# Designing an antibody Fv against a helix-turn-helix protein

The target is a helix-turn-helix DNA binding domain protein from Gracegardnervirinae.

Target sequence: MDTIEQILELRDKRRPPVADELQEIDDEIAKLVRKALEVDGYSAIELARRLGITRSRVYQLRDRAR

Starting Fv, with each chain numbered sequentially: VH: QVQLQESGPGLVKPSETLSLTCTVSGGSVSSDGSLWGWIRQPPGKGLEWIGSIEHTGHTHYNPSLKSRVTISVDTSKNQFSLKMNSMTAADTAVYYCARHGDPDDDDDYRPSSEYFEYWGQGTLVTVSS VL: QSALTQPPSVSGAPGQRVAISCTGSSANIGGGYYVHWYQQLPRTAPKLLIYGNSNRPSGVPDRFSGSQSGTSASLVITGLQPEDEADYFCQSYDSSLSEEVFGTGTKVTVL

Here is the predicted structure of the unmutated complex.
């Protein structure tokens, strides 16, 4: 399963669960965004378009995973 | 502040290749998150995006021009360049280089569109025999 | 074949309000892509005027404002000044064309 597909699956799970589960999902999304950019070599513009977010938000997610 | 300056020939013969260079000062072409673009404007007409290049080297081209356009970066000279093959009279225009706006904190629910924050002065390229 | 259509010209007397429409489609503005605006004074490069639908860069007077609704956007100039006489372009991304697209342009004339 490619990294973008993994991100999309986690995003679909962002129903209103308890707060700890949301943070775990958000942390995993950030890690996969970082992997997509830094390991898998995806374009940030292409990733942003596939995720329906801005290029700015893509970099914010990458930086959250530190 | 980032400043951009186009350089290259003002006259190109039909069927030949245009080669333009944008020299960047006050910032780096390889700066994290940076995106650099080329836009053109025929005299008295509107603006057309040609293409853009990410700091990582990923390129994005206007599909109507893609078959004859190459954008590249020279990090050692702090420049990015436009090469456009098979020029015709319809390609006569002012060519601008630009830096897209920096990433900011944004809403998760907005798709990307990439604005042009800093523009060069533009250079007129005439295609004539 | 313009994805973003603007009126060719608008005019107003000094101090008046003018509005410039940017009409798109579900493939661009209606798909949620931000709208940006540029001012081009005669024989100069375009200058960023509004980004992200409604944000003004530093140095742009607050008499310039932008908004977006549905598949369209609008630039409003209040307190029109002689130096506002210029061409104005909207810009967004079109997902069906896979390109950054500019509007057809509007010449603002100050009477």
């Amino acid at each position: 399963m490619d990294t973008i597909e993994q991100i999309l699956e986690l995003r679909d799970k962002r129903r209103p669960p308890v707060a700890d589960e949301l943070q775990e999902i958000d942390d995993e999304i950030a890690k996969l965004v970082r992997k997509a950019l830094e390991v898998d070599g995806y374009s940030a513009i292409e990733l942003a378009r596939r995720l329906g977010i801005t290029r700015s938000r893509v970099y914010q997610l990458r930086d959250r995973a530190r | 502040q980032v400043q951009l300056q186009e350089s290259g020939p003002g006259l190109v013969k039909p069927s030949e290749t245009l080669s333009l260079t944008c020299t960047v000062s006050g910032g780096s072409v390889s700066s994290d998150g940076s995106l650099w673009g080329w836009i053109r404007q025929p005299p008295g007409k509107g603006l057309e995006w040609i293409g853009s290049i990410e700091h990582t080297g990923h390129t994005h081209y206007n599909p109507s021009l893609k078959s004859r356009v190459t954008i590249s970066v020279d990090t050692s000279k702090n420049q990015f360049s436009l090469k456009m093959n098979s020029m015709t009279a319809a390609d006569t225009a002012v060519y601008y280089c630009a830096r897209h706006g920096d990433p900011d904190d944004d809403d998760d629910y907005r798709p990307s569109s990439e604005y042009f924050e800093y523009w060069g002065q533009g250079t007129l390229v005439t295609v004539s025999s | 074949q313009s994805a973003l259509t603007q009126p060719p010209s608008v005019s107003g007397a000094p101090g008046q309000r003018v509005a410039i429409s940017c009409t798109g489609s579900s493939a661009n503005i209606g798909g949620g892509y931000y709208v940006h605006w540029y001012q081009q004074l005669p024989r100069t490069a375009p200058k960023l005027l509004i980004y992200g639908n409604s944000n003004r860069p530093s140095g742009v007077p607050d008499r310039f404002s932008g908004s977006q609704s549905g598949t369209s956007a609008s630039l409003v100039i209040t307190g029109l000044q002689p130096e506002d006489e210029a061409d104005y372009f909207c810009q967004s991304y079109d997902s069906s064309l896979s390109e950054e697209v500019f509007g057809t342009g509007t010449k603002v004339t100050v009477l």

All structures and binding changes here come from computer prediction, not from measurement.

## Around target I45 and R55

Round 1 tries VH E114W in CDR-H3, where the glutamate lies against target R55 and forms a salt bridge with it. Predicted affinity worsens, so the starting design remains the reference, meaning the best design so far. The variant cannot be placed reliably on the target. Losing the charge pair is a likely cause, though tryptophan's bulk may also matter.

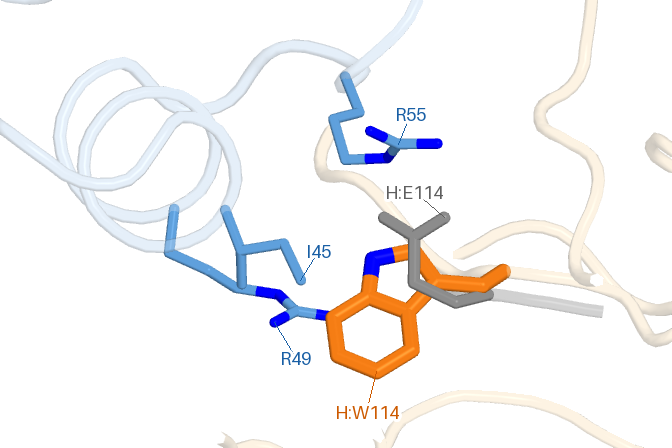
VH E114W near target I45, R49 and R55, with the old side chain gray, the new one orange and target residues blue. Throughout, dashed lines are the polar contacts of just the one model drawn; some don't hold up in repeat predictions, and the text doesn't count them.

Round 2 makes VH L35I in CDR-H1, where the leucine rests against target I45 and R55. This variant is expected to bind about as well as the reference, and it is not kept. Isoleucine touches the same two residues, while VH E114 gains contact with target I45 and VH H55 loses contact with target Y59. Either aliphatic shape seems to serve.

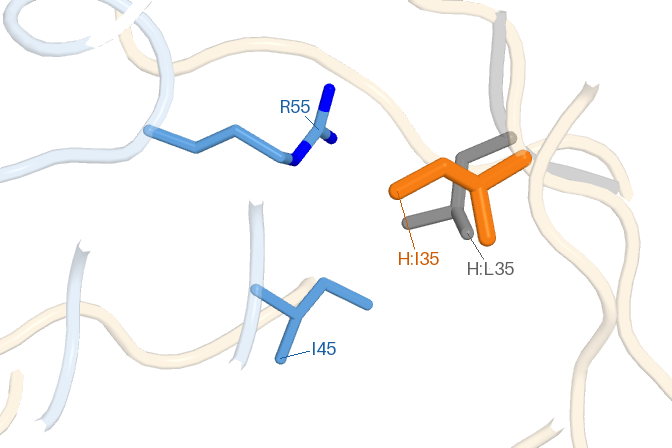
VH L35I beside target I45 and R55.

Round 3 pairs VH E54D/VL Y93W. The CDR-H2 glutamate hydrogen bonds to target S43 and the A44 backbone and touches S43 and I45, while the CDR-L3 tyrosine leans on target R49. The pair appears to leave predicted affinity lower and is dropped. No dependable pose emerges. Aspartate may be too short for those hydrogen bonds, or tryptophan too large, but the effects cannot be separated.

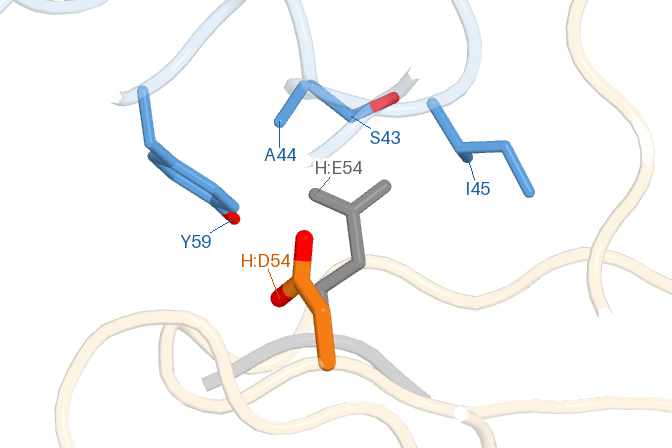
VH E54D with target S43, A44, I45 and Y59.

## Along the target's R55 to D63 helix

Round 4 combines VH P103I/VL Y33W. The CDR-H3 proline only grazes target S56, and the CDR-L1 tyrosine has no consistent partner. Placed in the reference, these replacements leave modelled binding about where it was, and neither is kept. The isoleucine backbone hydrogen bonds to target S56 and the tryptophan meets target R49, but VH S112 loses its backbone bond to target I53. The gains and the loss may cancel.

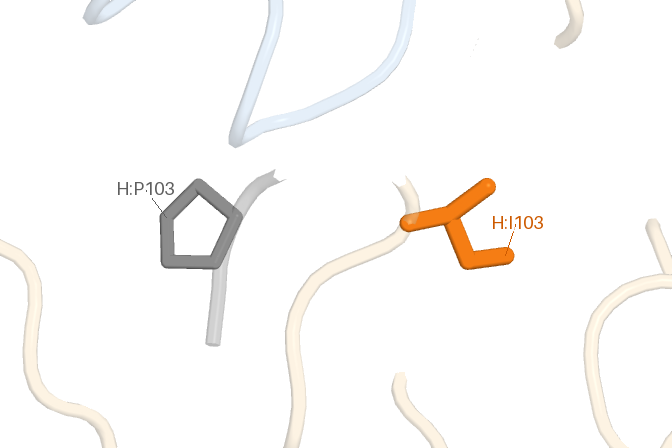
VH P103I, with the old binder overlaid on the new pose.

Round 5 tests VH D32N in CDR-H1, where the aspartate forms a salt bridge with target R62. The variant is predicted to underperform the reference and is set aside. Its placement on the target is uncertain. Since asparagine is about the same size but neutral, the charge is probably what counts.

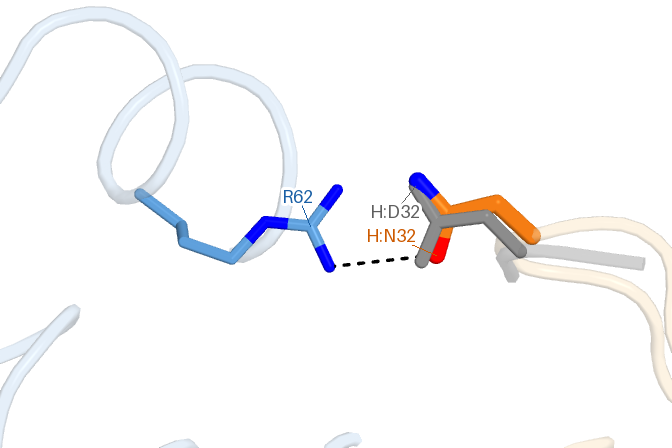
VH D32N next to target R62.

Round 6 returns to the proline that skims target S56, with VH P103Y. Computed affinity improves, and this becomes the reference. The tyrosine itself only brushes target T54 and S56. Its neighbor VH D104, however, gains a hydrogen bond to target T54 and contact with R57. Meanwhile VH D108 loses its salt bridge to target R57, and VH D32 comes near the like-charged target D63. The benefit looks indirect, perhaps through the way the loop sits.

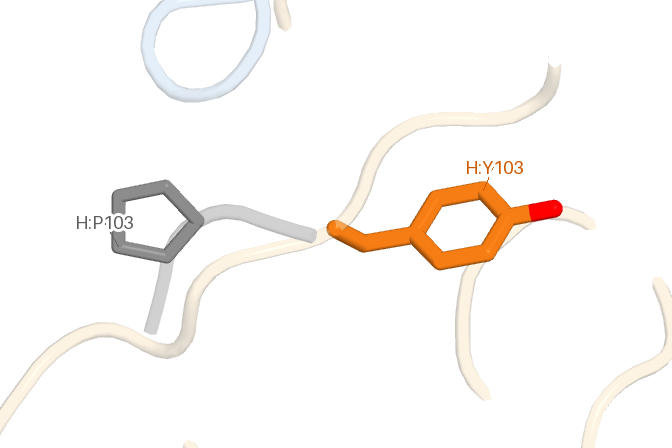
VH P103Y, with the previous binder superimposed on the new pose.

Round 7 tries VH S112M in CDR-H3. In the current reference, this serine makes only glancing contact with target A48, R49, I53, T54 and R55. With methionine, binding is expected to fall short of the reference, so serine stays. Methionine settles against target T54 and the VH D102 backbone gains a hydrogen bond to target S56, but the VH D106 backbone loses one to target R57. Fitting the longer side chain may disturb the loop.

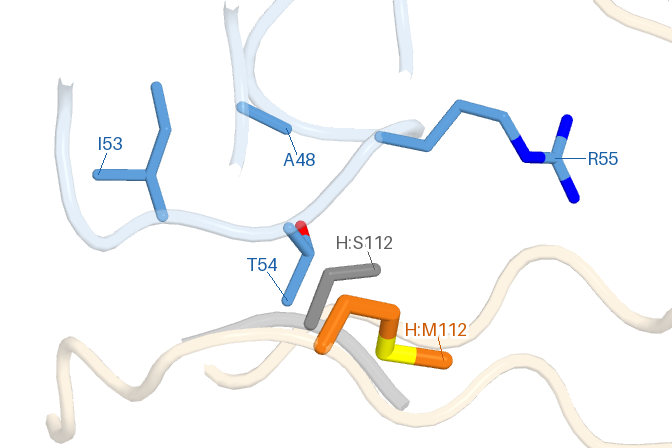
VH S112M among target A48, I53, T54 and R55.

Round 8 introduces VH G33R/G101N. These glycines, in CDR-H1 and CDR-H3, each hydrogen bond to target R55 through their backbone. Predicted affinity comes out higher, and both replacements carry forward.

The arginine keeps its backbone bond, lies against target Y59 and forms a salt bridge with target D63, despite the positive R62 nearby. The asparagine gives up its bond and hardly touches target R55, but the adjacent VH D102 gains hydrogen bonds to target S56 and the backbone of R55 and S56. Either set of new contacts could explain the gain.

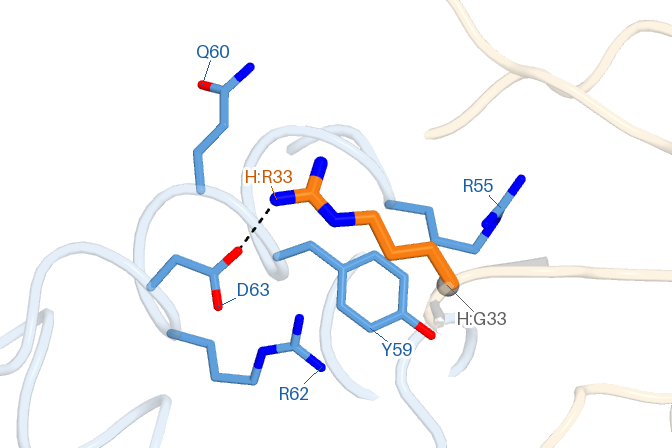
VH G33R with target R55, Y59, Q60, R62 and D63.

Round 9 makes the reversion VH R33G, removing the side chain that reaches target Y59 and D63. This shifts modelled binding unfavorably, so arginine stays. Glycine retains only the backbone bond to target R55. The arginine side chain therefore appears to contribute in its own right, although the separate value of VH G101N remains unknown.

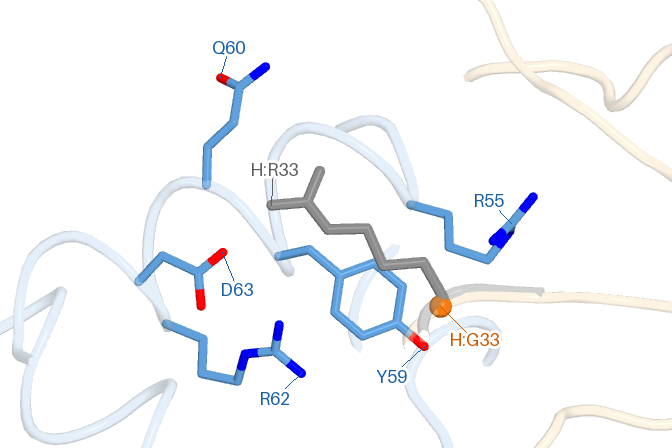
VH R33G with target R55, Y59, Q60, R62 and D63.

## CDR-H3 over target T54 to R57

Round 10 tests VH Y103V, where the tyrosine now has just a faint contact with target T54. Valine is predicted to underperform the reference and is not kept. It grazes target T54 and S56, while VH D104 lets go of target T54 and R57 and hydrogen bonds to Q60 instead. Taken with the proline and isoleucine results, this suggests that tyrosine positions the neighboring aspartate in a way those aliphatic residues do not.

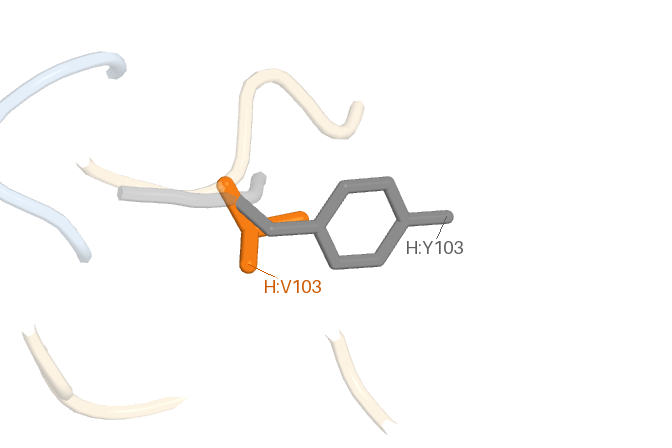
A close view of VH Y103V.

Round 11 combines VH D104E/VL Y34T. The aspartate hydrogen bonds to target T54 and sits against T54 and R57, while the CDR-L1 tyrosine has no lasting contact in this reference. Computed affinity worsens, and the pair is dropped. Glutamate lies against target S56 instead, and threonine finds no steady partner. The extra methylene plausibly carries the carboxylate out of position, though the VL replacement may contribute.

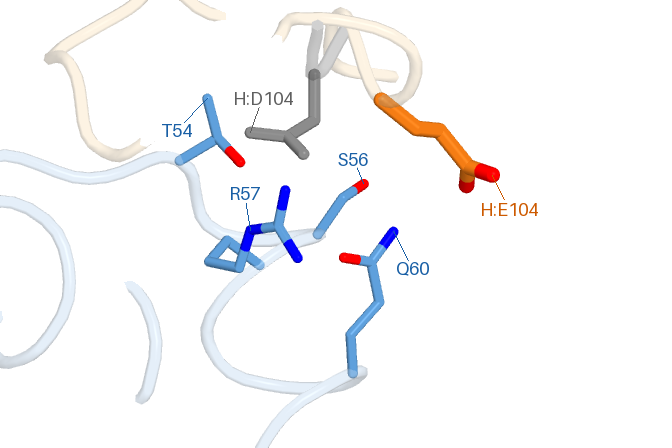
VH D104E near target T54, S56, R57 and Q60.

Round 12 makes VH D102G/S112G. The aspartate nestles against target R55 and S56, hydrogen bonding to both backbones and the S56 side chain. The serine touches target T54 and shares a backbone hydrogen bond with I53. The variant is expected to fall far short of the reference and is discarded.

VH G102 offers only a backbone bond to target S56, and VH G112 scarcely reaches target I53 and T54. Lost hydrogen bonds and a floppier loop are both likely costs, with each replacement's share unresolved.

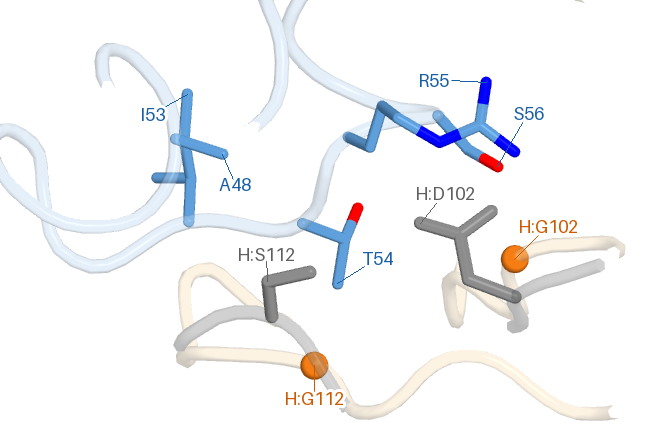
VH D102G/S112G with target A48, I53, T54, R55 and S56.

## The target loops at S43 and I53

Round 13 pairs VH E54R/Y109T. The glutamate holds target S43 and the A44 backbone by hydrogen bonds and touches I45, while the CDR-H3 tyrosine rests on target R57. Predicted affinity ends up far lower, and the reference stands. There is no trustworthy pose to inspect. Arginine probably cannot substitute for glutamate as a hydrogen bond acceptor, and losing the tyrosine ring may add to the damage.

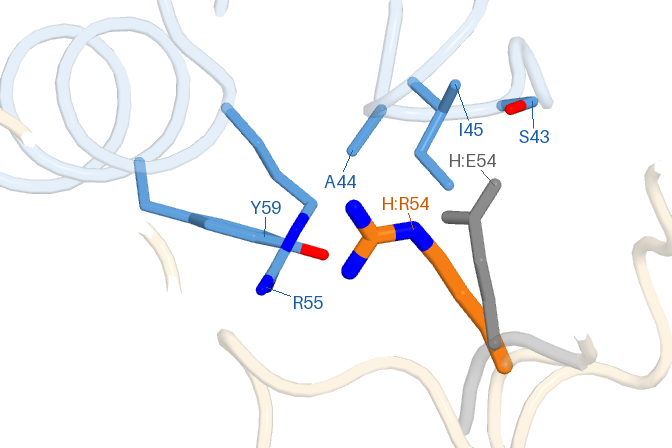
VH E54R overlaid on the earlier design's pose, with target S43, A44, I45, R55 and Y59.

Round 14 tries VH H58M in CDR-H2, where the histidine hydrogen bonds to the target G41 backbone and touches S43. The replacement shifts modelled binding unfavorably and is not kept. Methionine contacts target Y42 and S43 without that hydrogen bond, and VH L35 and E54 both lose contact with target I45. These losses apparently outweigh gains elsewhere, including a salt bridge from VH D106 to target R57.

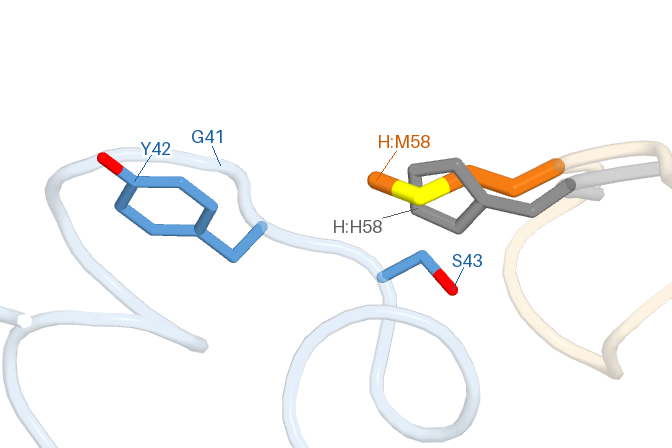
VH H58M beside target G41, Y42 and S43.

Round 15 tests VH S112N, at the serine that touches target T54 and bonds backbone to backbone with I53. The variant is predicted to outperform the reference and replaces it. Asparagine keeps both contacts, reaches target R55 and hydrogen bonds to its backbone. A compact amide seems to suit this exposed backbone, offering a side-chain bond that methionine and glycine cannot make.

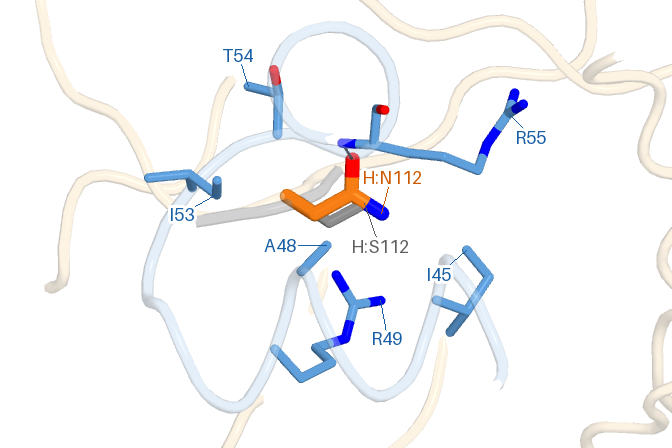
VH S112N with target I45, A48, R49, I53, T54 and R55.

## The whole interface

The best design carries VH G33R/G101N/P103Y/S112N with VL unchanged. It has a confidently modelled interface and is predicted to bind far better than the starting Fv.

Final sequence: VH: QVQLQESGPGLVKPSETLSLTCTVSGGSVSSDRSLWGWIRQPPGKGLEWIGSIEHTGHTHYNPSLKSRVTISVDTSKNQFSLKMNSMTAADTAVYYCARHNDYDDDDDYRPNSEYFEYWGQGTLVTVSS VL: QSALTQPPSVSGAPGQRVAISCTGSSANIGGGYYVHWYQQLPRTAPKLLIYGNSNRPSGVPDRFSGSQSGTSASLVITGLQPEDEADYFCQSYDSSLSEEVFGTGTKVTVL

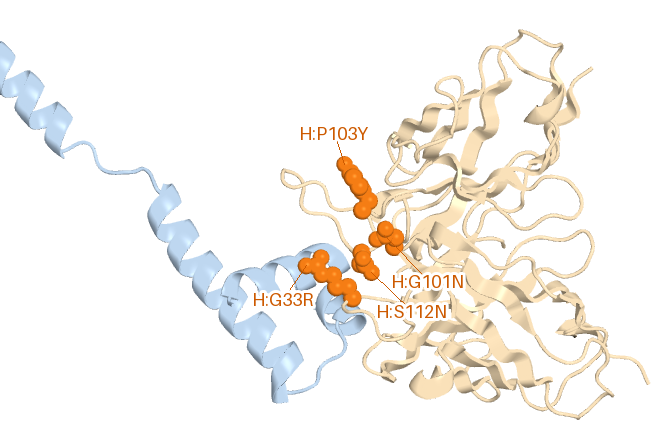
The final complex, with the target pale blue, the binder pale orange and side chains that differ from the start as orange spheres.

The predictions favor a VH-dominated interface that meets the target's arginines with acids: VH D32 for target R62, VH D102 and E114 for target R55, and VH D104 for target R57. At VH 33 they prefer arginine, long enough to cover target Y59 and pair with D63.

They also favor polar side chains that reach the target backbone, as VH E54, H58, D102 and N112 do. Tyrosine is the best residue tried at VH 103, apparently for its effect on the loop, and either leucine or isoleucine at VH 35 covers target I45.

For predicted affinity, avoid neutralizing VH D32, putting tryptophan at VH 114, or using methionine at VH 58 or 112. Changing VH E54, lengthening VH D104 and putting glycines at VH 102 and 112 also look unfavorable, though that evidence comes only from paired replacements.